# Reading the interface of a minibinder for a Brevundimonas DUF3168 protein

The surface covered by this binder is mostly helix and loop, with nonpolar side chains lying among charged ones. It belongs to a DUF3168 domain-containing protein from Brevundimonas. The binder is a 64-residue miniprotein that meets it with two helices and the loop between them.

Target sequence: MNSTAAIFARLNGSLSIIDRLDVFEDRAAIFNDRAPDDFQFTGKAALVIAAPSGDIDASTFSETIRDITQDVRLYARDTGSTAAIDALGRDIRDLFHLQASQIEVEDGTCSLATATGPVAAPTTDPSLVGRRVQLRLQLKKD

Starting binder sequence: MSPDEDFRRKSRAFLRLKAEVARRRAAAGAGPGVPDERFLTPEERRRFAQFRRDAAEYFIEVNQ

A model of the two together, with the target as the first chain:
Amino acid sequence: MNSTAAIFARLNGSLSIIDRLDVFEDRAAIFNDRAPDDFQFTGKAALVIAAPSGDIDASTFSETIRDITQDVRLYARDTGSTAAIDALGRDIRDLFHLQASQIEVEDGTCSLATATGPVAAPTTDPSLVGRRVQLRLQLKKD
Amino acid sequence: MSPDEDFRRKSRAFLRLKAEVARRRAAAGAGPGVPDERFLTPEERRRFAQFRRDAAEYFIEVNQ
Repeated sequence: MNSTAAIFARLNGSLSIIDRLDVFEDRAAIFNDRAPDDFQFTGKAALVIAAPSGDIDASTFSETIRDITQDVRLYARDTGSTAAIDALGRDIRDLFHLQASQIEVEDGTCSLATATGPVAAPTTDPSLVGRRVQLRLQLKKD
Repeated sequence: MSPDEDFRRKSRAFLRLKAEVARRRAAAGAGPGVPDERFLTPEERRRFAQFRRDAAEYFIEVNQ
């Protein structure tokens, strides 16, 4: 079971989310762990799926269960307003929060999903504004 | 074809579908509360569902 792949697939499959992202190498700007060094914003946002910050074995004798904590980070150029990135963050939160049945997992199922945020995420580039949405996913192996 | 080239091709096709939905919304004068789903044919909805599966499969393959 791969929580990052499940998050990647659900984000890529949302037309409203994708509409608010820049395009990099013919793909929506959704990156694993960090953005490529040559990525440049072209007026919209980019997403980074952080590695899990928590991965707890909640298995029983008969079931393999992983309890995952993982962030989706959002970045955009600072235009003097945060309305767009905050709206995007709320929509990403809503895409996952209490939507376990809609989260497709290879070799498993998502039995519980919660999400919080968006909250501020720090950036090293002062020209950027950042947000993060924290996910909690419970994955059961088939 | 490499997994990266294959996913780029699929992503371009999906982004074209997204652009078409945007045009259909504009032509209909649809407000932000009208869901994108209203502007997809049943076949396009199936292509959309397939792209979600393709994205997961791509991600797993390139990070093995």

All structures and binding effects described here come from calculation, not from experiment. Each variant makes one substitution in the parent sequence, meaning the best binder so far, and the parent changes only where stated.

## 1. L15V

Binder Leu15, in helix 1, rests against target Val23. What does the shorter valine do here?

Predicted affinity decreases sharply. The variant cannot be placed reliably on the target, so its contacts are unknown, but leucine's reach toward Val23 may help seat the helix.

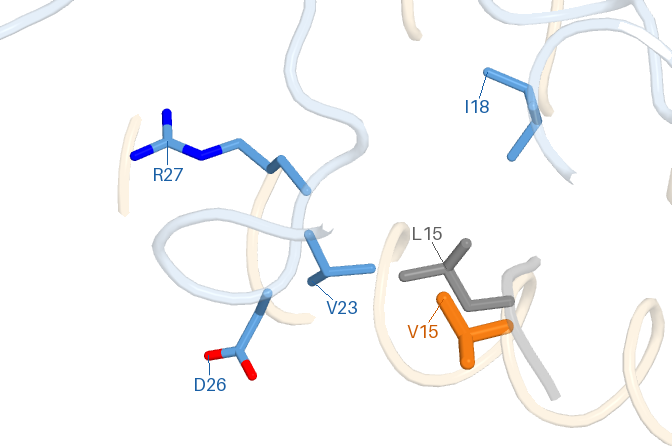
L15V laid onto the parent's pose, with the old side chain gray, the new one orange, and target Ile18, Val23, Asp26 and Arg27 blue. Each close-up shows one of several predicted models, with close polar atoms joined by dashes; the discussion ignores those that don't recur across predictions.

## 2. R8Q

Binder Arg8, in helix 1, lies against target Glu25 and the similarly positive Arg27. How does neutral glutamine compare?

The substitution is predicted to be tolerated, with no clear gain. Gln8 still touches Arg27 and hydrogen-bonds to the Glu25 backbone, while binder Ser11 gains a bond to the backbone of target Asp26. A positive charge appears optional here.

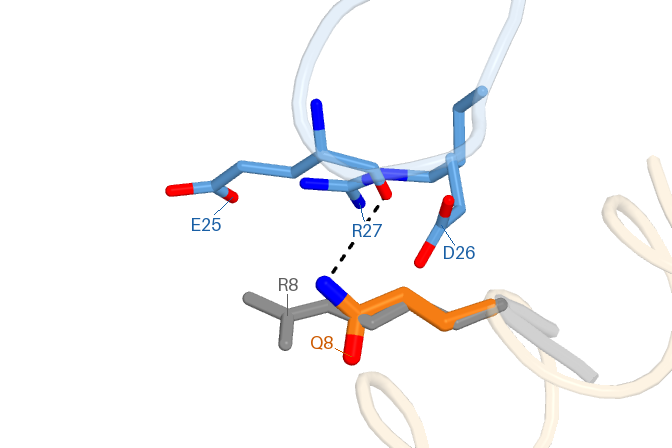
R8Q beside target Glu25, Asp26 and Arg27.

## 3. A56L

Binder Ala56, in helix 2, only grazes target Ala5 and Ala9. What follows when it becomes leucine?

The variant comes out ahead in the prediction and becomes the parent sequence. Leu56 settles against both alanines and target Glu104, probably filling space that a methyl group leaves open.

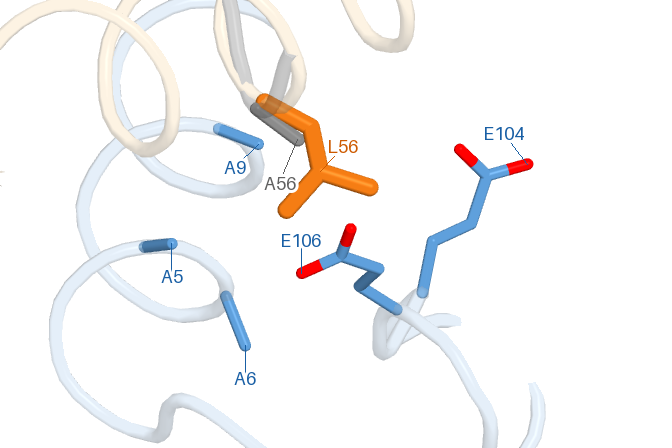
A56L with target Ala5, Ala6, Ala9, Glu104 and Glu106.

## 4. F59L

Binder Phe59, in helix 2, sits among target Thr4, Ala5, Phe8 and Asn32. How does leucine fare in its place?

It is strongly disfavored by the calculation, which finds no dependable bound arrangement. Leucine is also hydrophobic, so the ring's breadth and flat shape may be what matters.

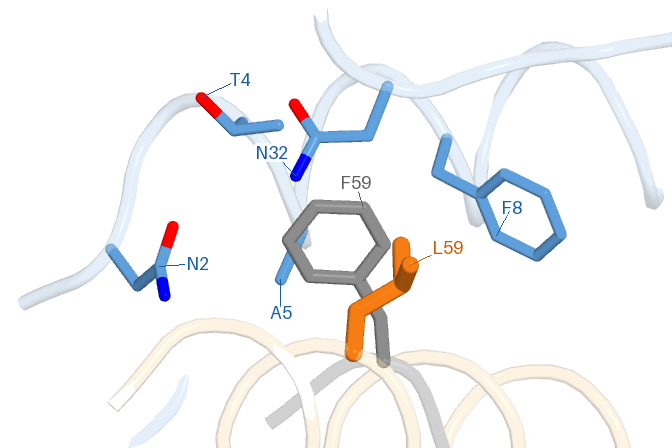
F59L with target Thr4, Ala5, Phe8 and Asn32.

## 5. I60R

Binder Ile60, in helix 2, touches target Ala5 and Glu106. What is the effect of arginine?

The variant is expected to be a much weaker binder. Arg60 forms a salt bridge with Glu106 but leaves Ala5. Elsewhere, binder Ala55 loses target Asn12, and binder Arg8 loses polar links to target Glu25 and Asp26. The new ion pair apparently cannot repay those losses.

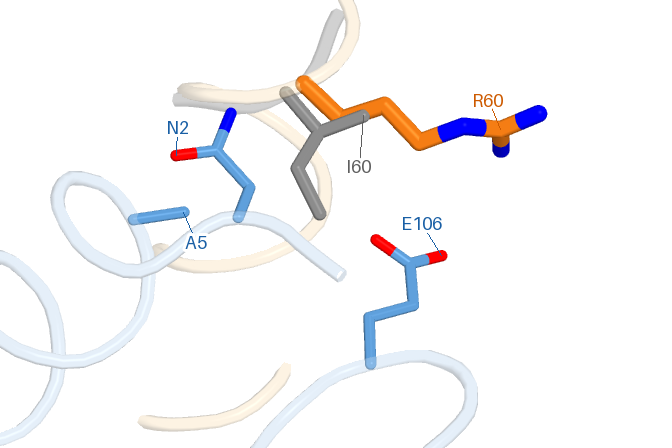
I60R near target Asn2, Ala5 and Glu106.

## 6. R12Y

Binder Arg12, in helix 1, leans on target Asp26 and forms a salt bridge with it. What happens with tyrosine?

This variant comes out behind in the prediction. Tyr12 keeps the contact without the charge pairing, and binder Arg8 shifts its own salt bridge from Asp26 to target Glu25. Leaving Asp26 without these positive partners is the likely cost.

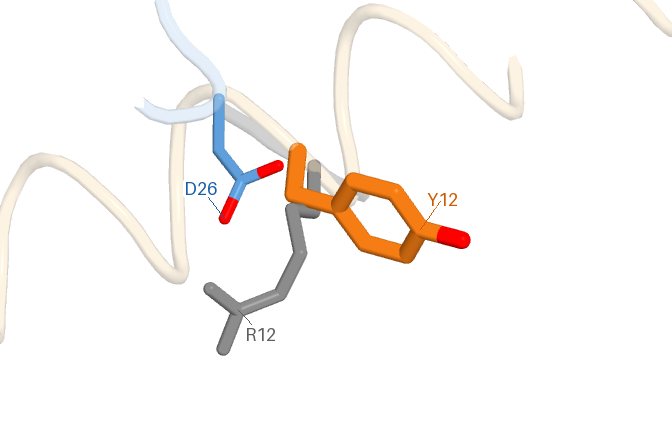
R12Y next to target Asp26.

## 7. F59A

What if binder Phe59, with its ring against target Thr4, Ala5, Phe8 and Asn32, becomes alanine?

The substitution is predicted to be severely damaging. Ala59 reaches only Ala5 and Phe8, and neighboring binder Ile60 slips off Ala5. A methyl group presumably covers too little of this patch.

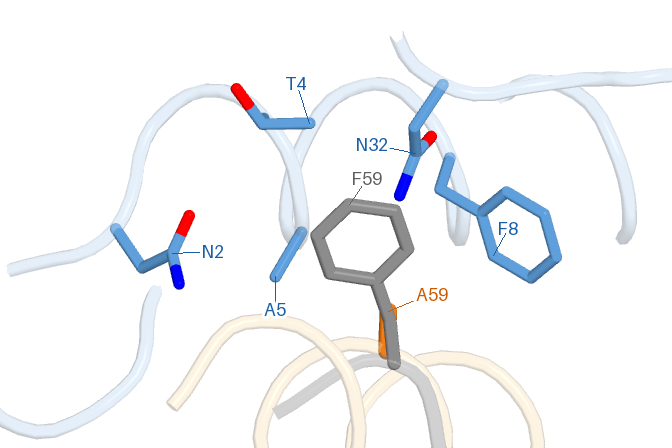
F59A with target Thr4, Ala5, Phe8 and Asn32.

## 8. R52K

Binder Arg52, in helix 2, lies over target Gly13. Does an exchange for lysine matter?

Predicted affinity is essentially unchanged. Lys52 still covers Gly13, and its approach to the positive target Arg10 carries no evident penalty. Either long, basic side chain seems to serve.

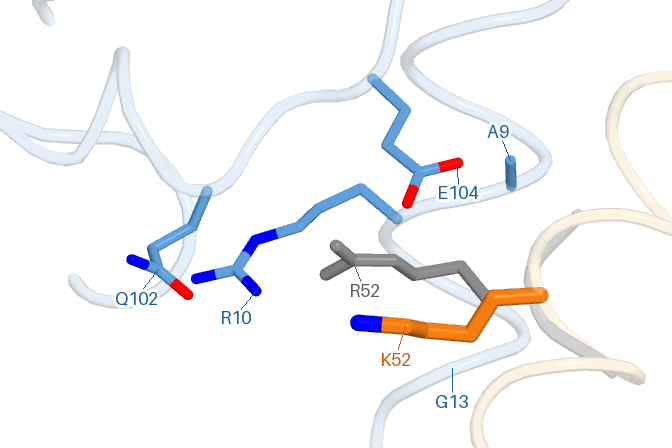
R52K among target Ala9, Arg10, Gly13, Gln102 and Glu104.

## 9. F59V

How does the branched valine compare with binder Phe59 on the patch formed by target Thr4, Ala5, Phe8 and Asn32?

Predicted affinity decreases, though less than with leucine or alanine. Val59 keeps all but Asn32, which also loses its hydrogen bond with binder Asn63. Since valine costs less than the larger leucine, shape probably counts as well as size, and the ring fits best of those tried.

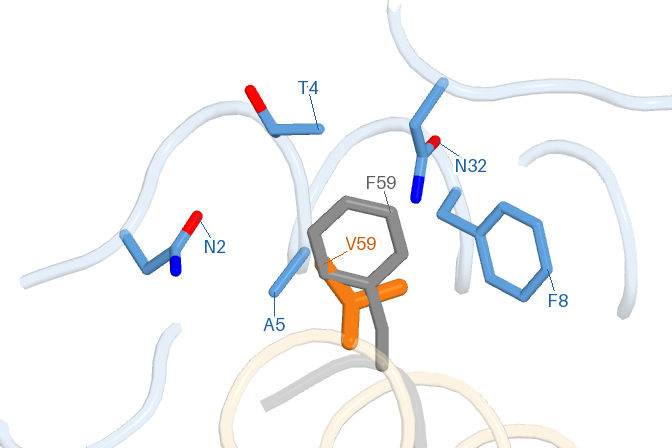
F59V with target Thr4, Ala5, Phe8 and Asn32.

## 10. A22K

Binder Ala22, in helix 1, has no consistent contact with the target. What comes of placing lysine there?

The variant is expected to be a much stronger binder and becomes the parent sequence. Lys22 reaches target Asp19 and forms a salt bridge, which appears to outweigh the nearby positive charge of target Lys44. Unlike I60R, this substitution adds an ion pair without giving up existing packing.

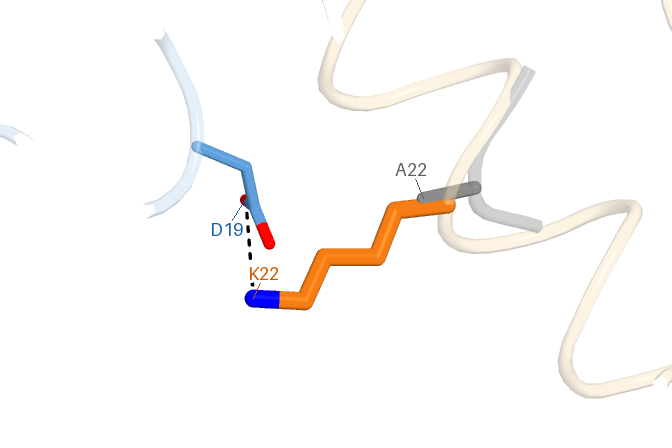
A22K beside target Asp19.

## 11. D36L

Asp36, in the binder's loop, touches target Leu15. How does the design respond to leucine?

D36L is favored by the calculation and joins the parent sequence. Leu36 contacts target Leu15 and Asp19, while binder Glu37 gains hydrogen bonds to the target backbone at Leu15 and Ser16. A nonpolar group plausibly suits Leu15 better, and removing a negative charge near Asp19 may also help.

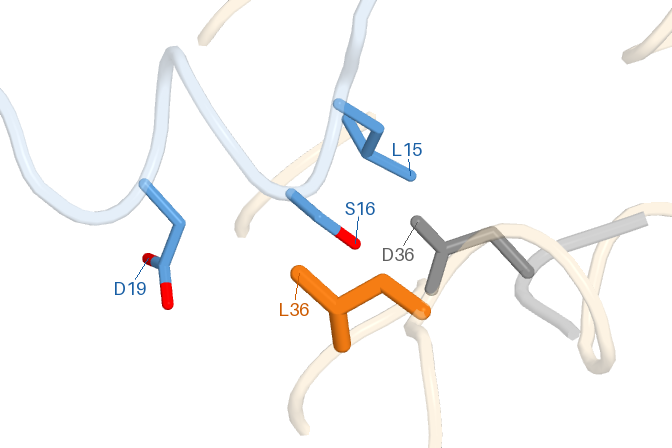
D36L with target Leu15, Ser16 and Asp19.

## 12. L36F

Binder Leu36 now lies against target Leu15 and Asp19. What difference does phenylalanine make?

The two come out about level in the prediction. Phe36 adds packing against target Ser16, but binder Val21 and Glu37 lose their hold on target Leu15, so the gain and losses may cancel.

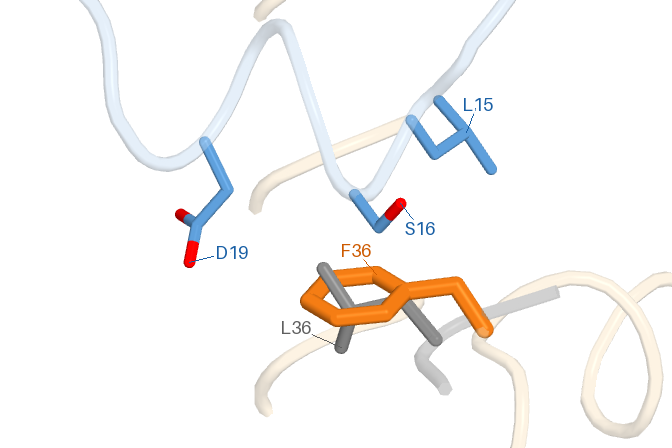
L36F with target Leu15, Ser16 and Asp19.

## 13. Y58F

Binder Tyr58, in helix 2, meets target Phe8 and hydrogen-bonds to target Arg27. What results from phenylalanine, the same ring without the hydroxyl?

Predicted affinity hardly moves. Phe58 stays against Phe8 and the hydrogen bond disappears, suggesting that the ring does most of the work.

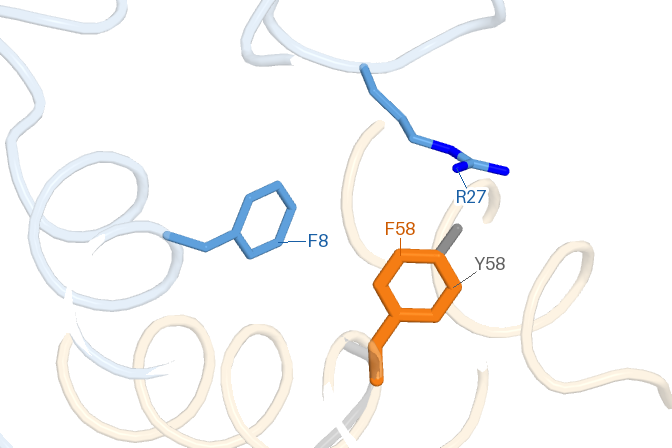
Y58F beside target Phe8 and Arg27.

## 14. K18F

Binder Lys18, in helix 1, runs along target Leu15 and Ile18 and pairs with Asp19, close to target Lys44. How does phenylalanine perform here?

It is disfavored by the calculation. Phe18 touches Leu15, Ile18 and Asp19 but cannot form the salt bridge, and binder Val21, Leu36 and Glu37 also give up contacts. Lysine likely suits this spot by combining a nonpolar stem with a charged tip.

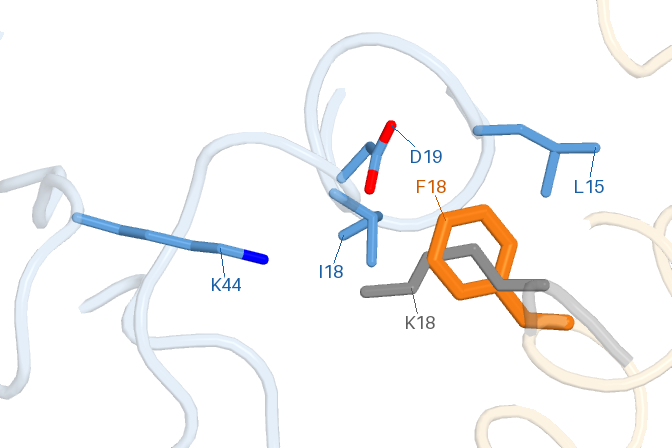
K18F among target Leu15, Ile18, Asp19 and Lys44.

## 15. R8H

In the current parent sequence, binder Arg8 contacts target Glu25 and Arg27 and hydrogen-bonds to the Glu25 backbone. What does histidine do?

The variant falls far behind in the prediction. His8 merely brushes target Glu25 and Asp26, and binder Asp4 loses its salt bridge to Arg27. Given that neutral glutamine is tolerated in an earlier parent, lost reach and flexibility are a likelier cause than lost charge.

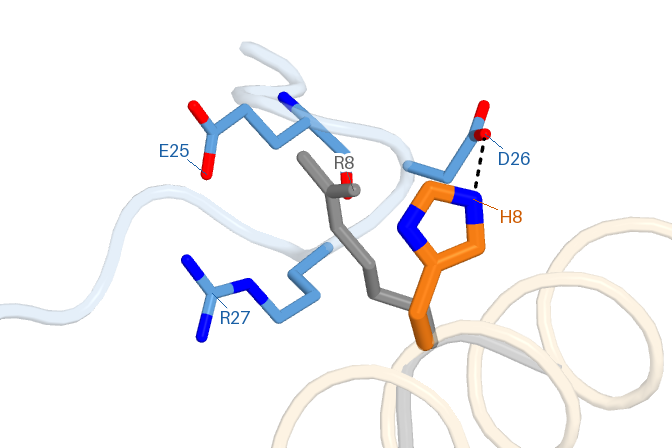
R8H beside target Glu25, Asp26 and Arg27.

## 16. P35V

Pro35, in the binder's loop, makes only glancing contact with target Ser16. Does valine change the picture?

The calculation has no real preference. Val35 is just as loosely associated with Ser16, so this position seems peripheral to the interface.

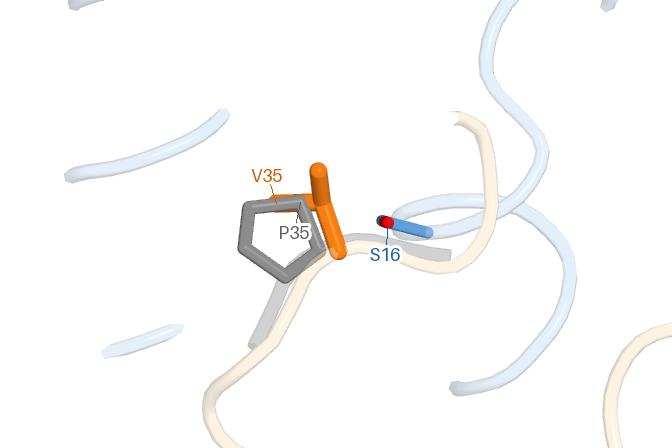
P35V near target Ser16.

## 17. L56V

Binder Leu56 spans target Ala5, Ala9 and Glu104. Where does a valine variant stand?

It is expected to be a weaker binder. Val56 retains only Ala9, and binder Arg52 loses its contact with Ala9 and its salt bridge with Glu104. With alanine also trailing leucine, the position appears to reward length.

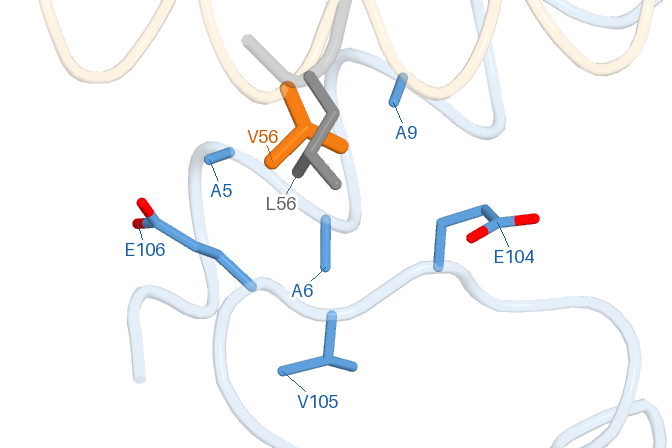
L56V with target Ala5, Ala9, Glu104 and their neighbors.

## 18. F14I

Binder Phe14, in helix 1, presses on target Leu15 and Ile18. What happens when isoleucine takes over?

Predicted affinity increases, and F14I enters the parent sequence. Ile14 has no persistent contact with the target, so its own contacts do not explain the gain. Binder Arg52 no longer sits near the like charge of target Arg10, but any connection is uncertain.

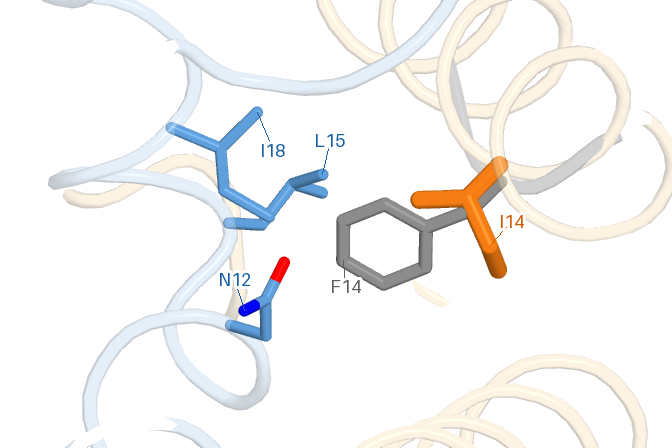
F14I with target Asn12, Leu15 and Ile18.

## 19. E37H

Glu37, in the binder's loop, touches target Leu15 and hydrogen-bonds to both Leu15 and Ser16. How does histidine compare?

It is predicted to be tolerated, without an advantage. His37 only skims Leu15, and the hydrogen bonds are gone. They may be worth little overall, perhaps because water can satisfy the same groups.

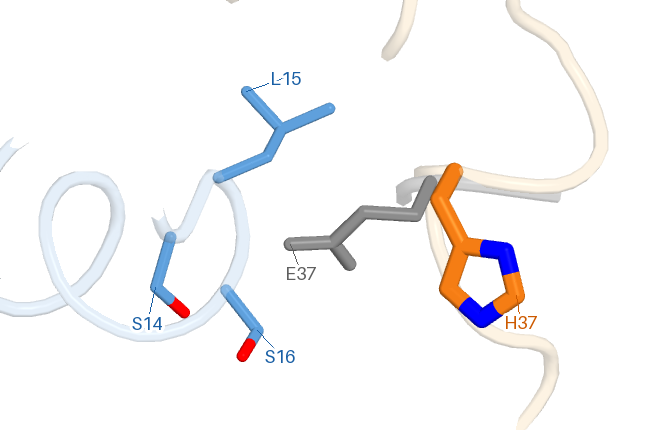
E37H beside target Ser14, Leu15 and Ser16.

## What this target wants from a binder

The best design overall is variant 18, which carries F14I, A22K, D36L and A56L. It comes out far ahead of the start in the prediction, and its interface is modelled with confidence.

Final binder sequence: MSPDEDFRRKSRAILRLKAEVKRRRAAAGAGPGVPLERFLTPEERRRFAQFRRDALEYFIEVNQ

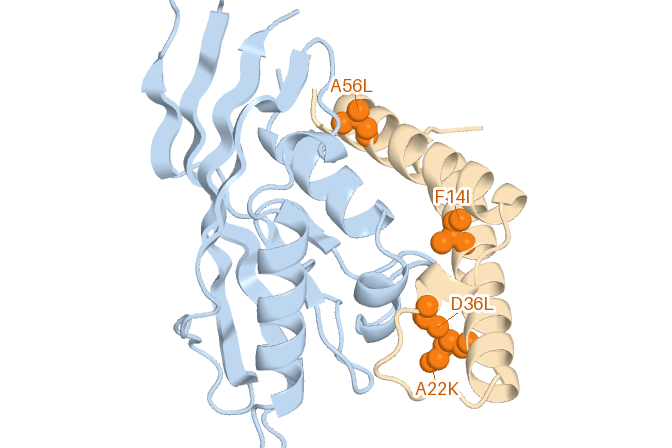
The final complex, with the target pale blue, the binder pale orange, and side chains that differ from the start as orange spheres.

On binder helix 2, the predictions favor well-fitted hydrophobic side chains over target Ala5, Phe8 and Ala9: leucine at 56, phenylalanine at 59 and isoleucine at 60. They also favor binder Leu15 against target Val23, and leucine or phenylalanine at loop position 36 against target Leu15. Isoleucine is preferred to phenylalanine at binder position 14, for unclear reasons.

On helix 1, they favor positive partners for the target's acids, with binder Arg12 at target Asp26 and binder Lys18 and Lys22 at target Asp19. Binder position 8 appears to need a long, flexible polar side chain such as arginine or glutamine, while positions 35, 37, 52 and 58 accept the alternatives tried.

The predictions argue against smaller side chains at binder positions 15, 56 and 59, against rings in place of the basic residues at 8, 12 and 18, and against trading the nonpolar packing at 60 for a salt bridge.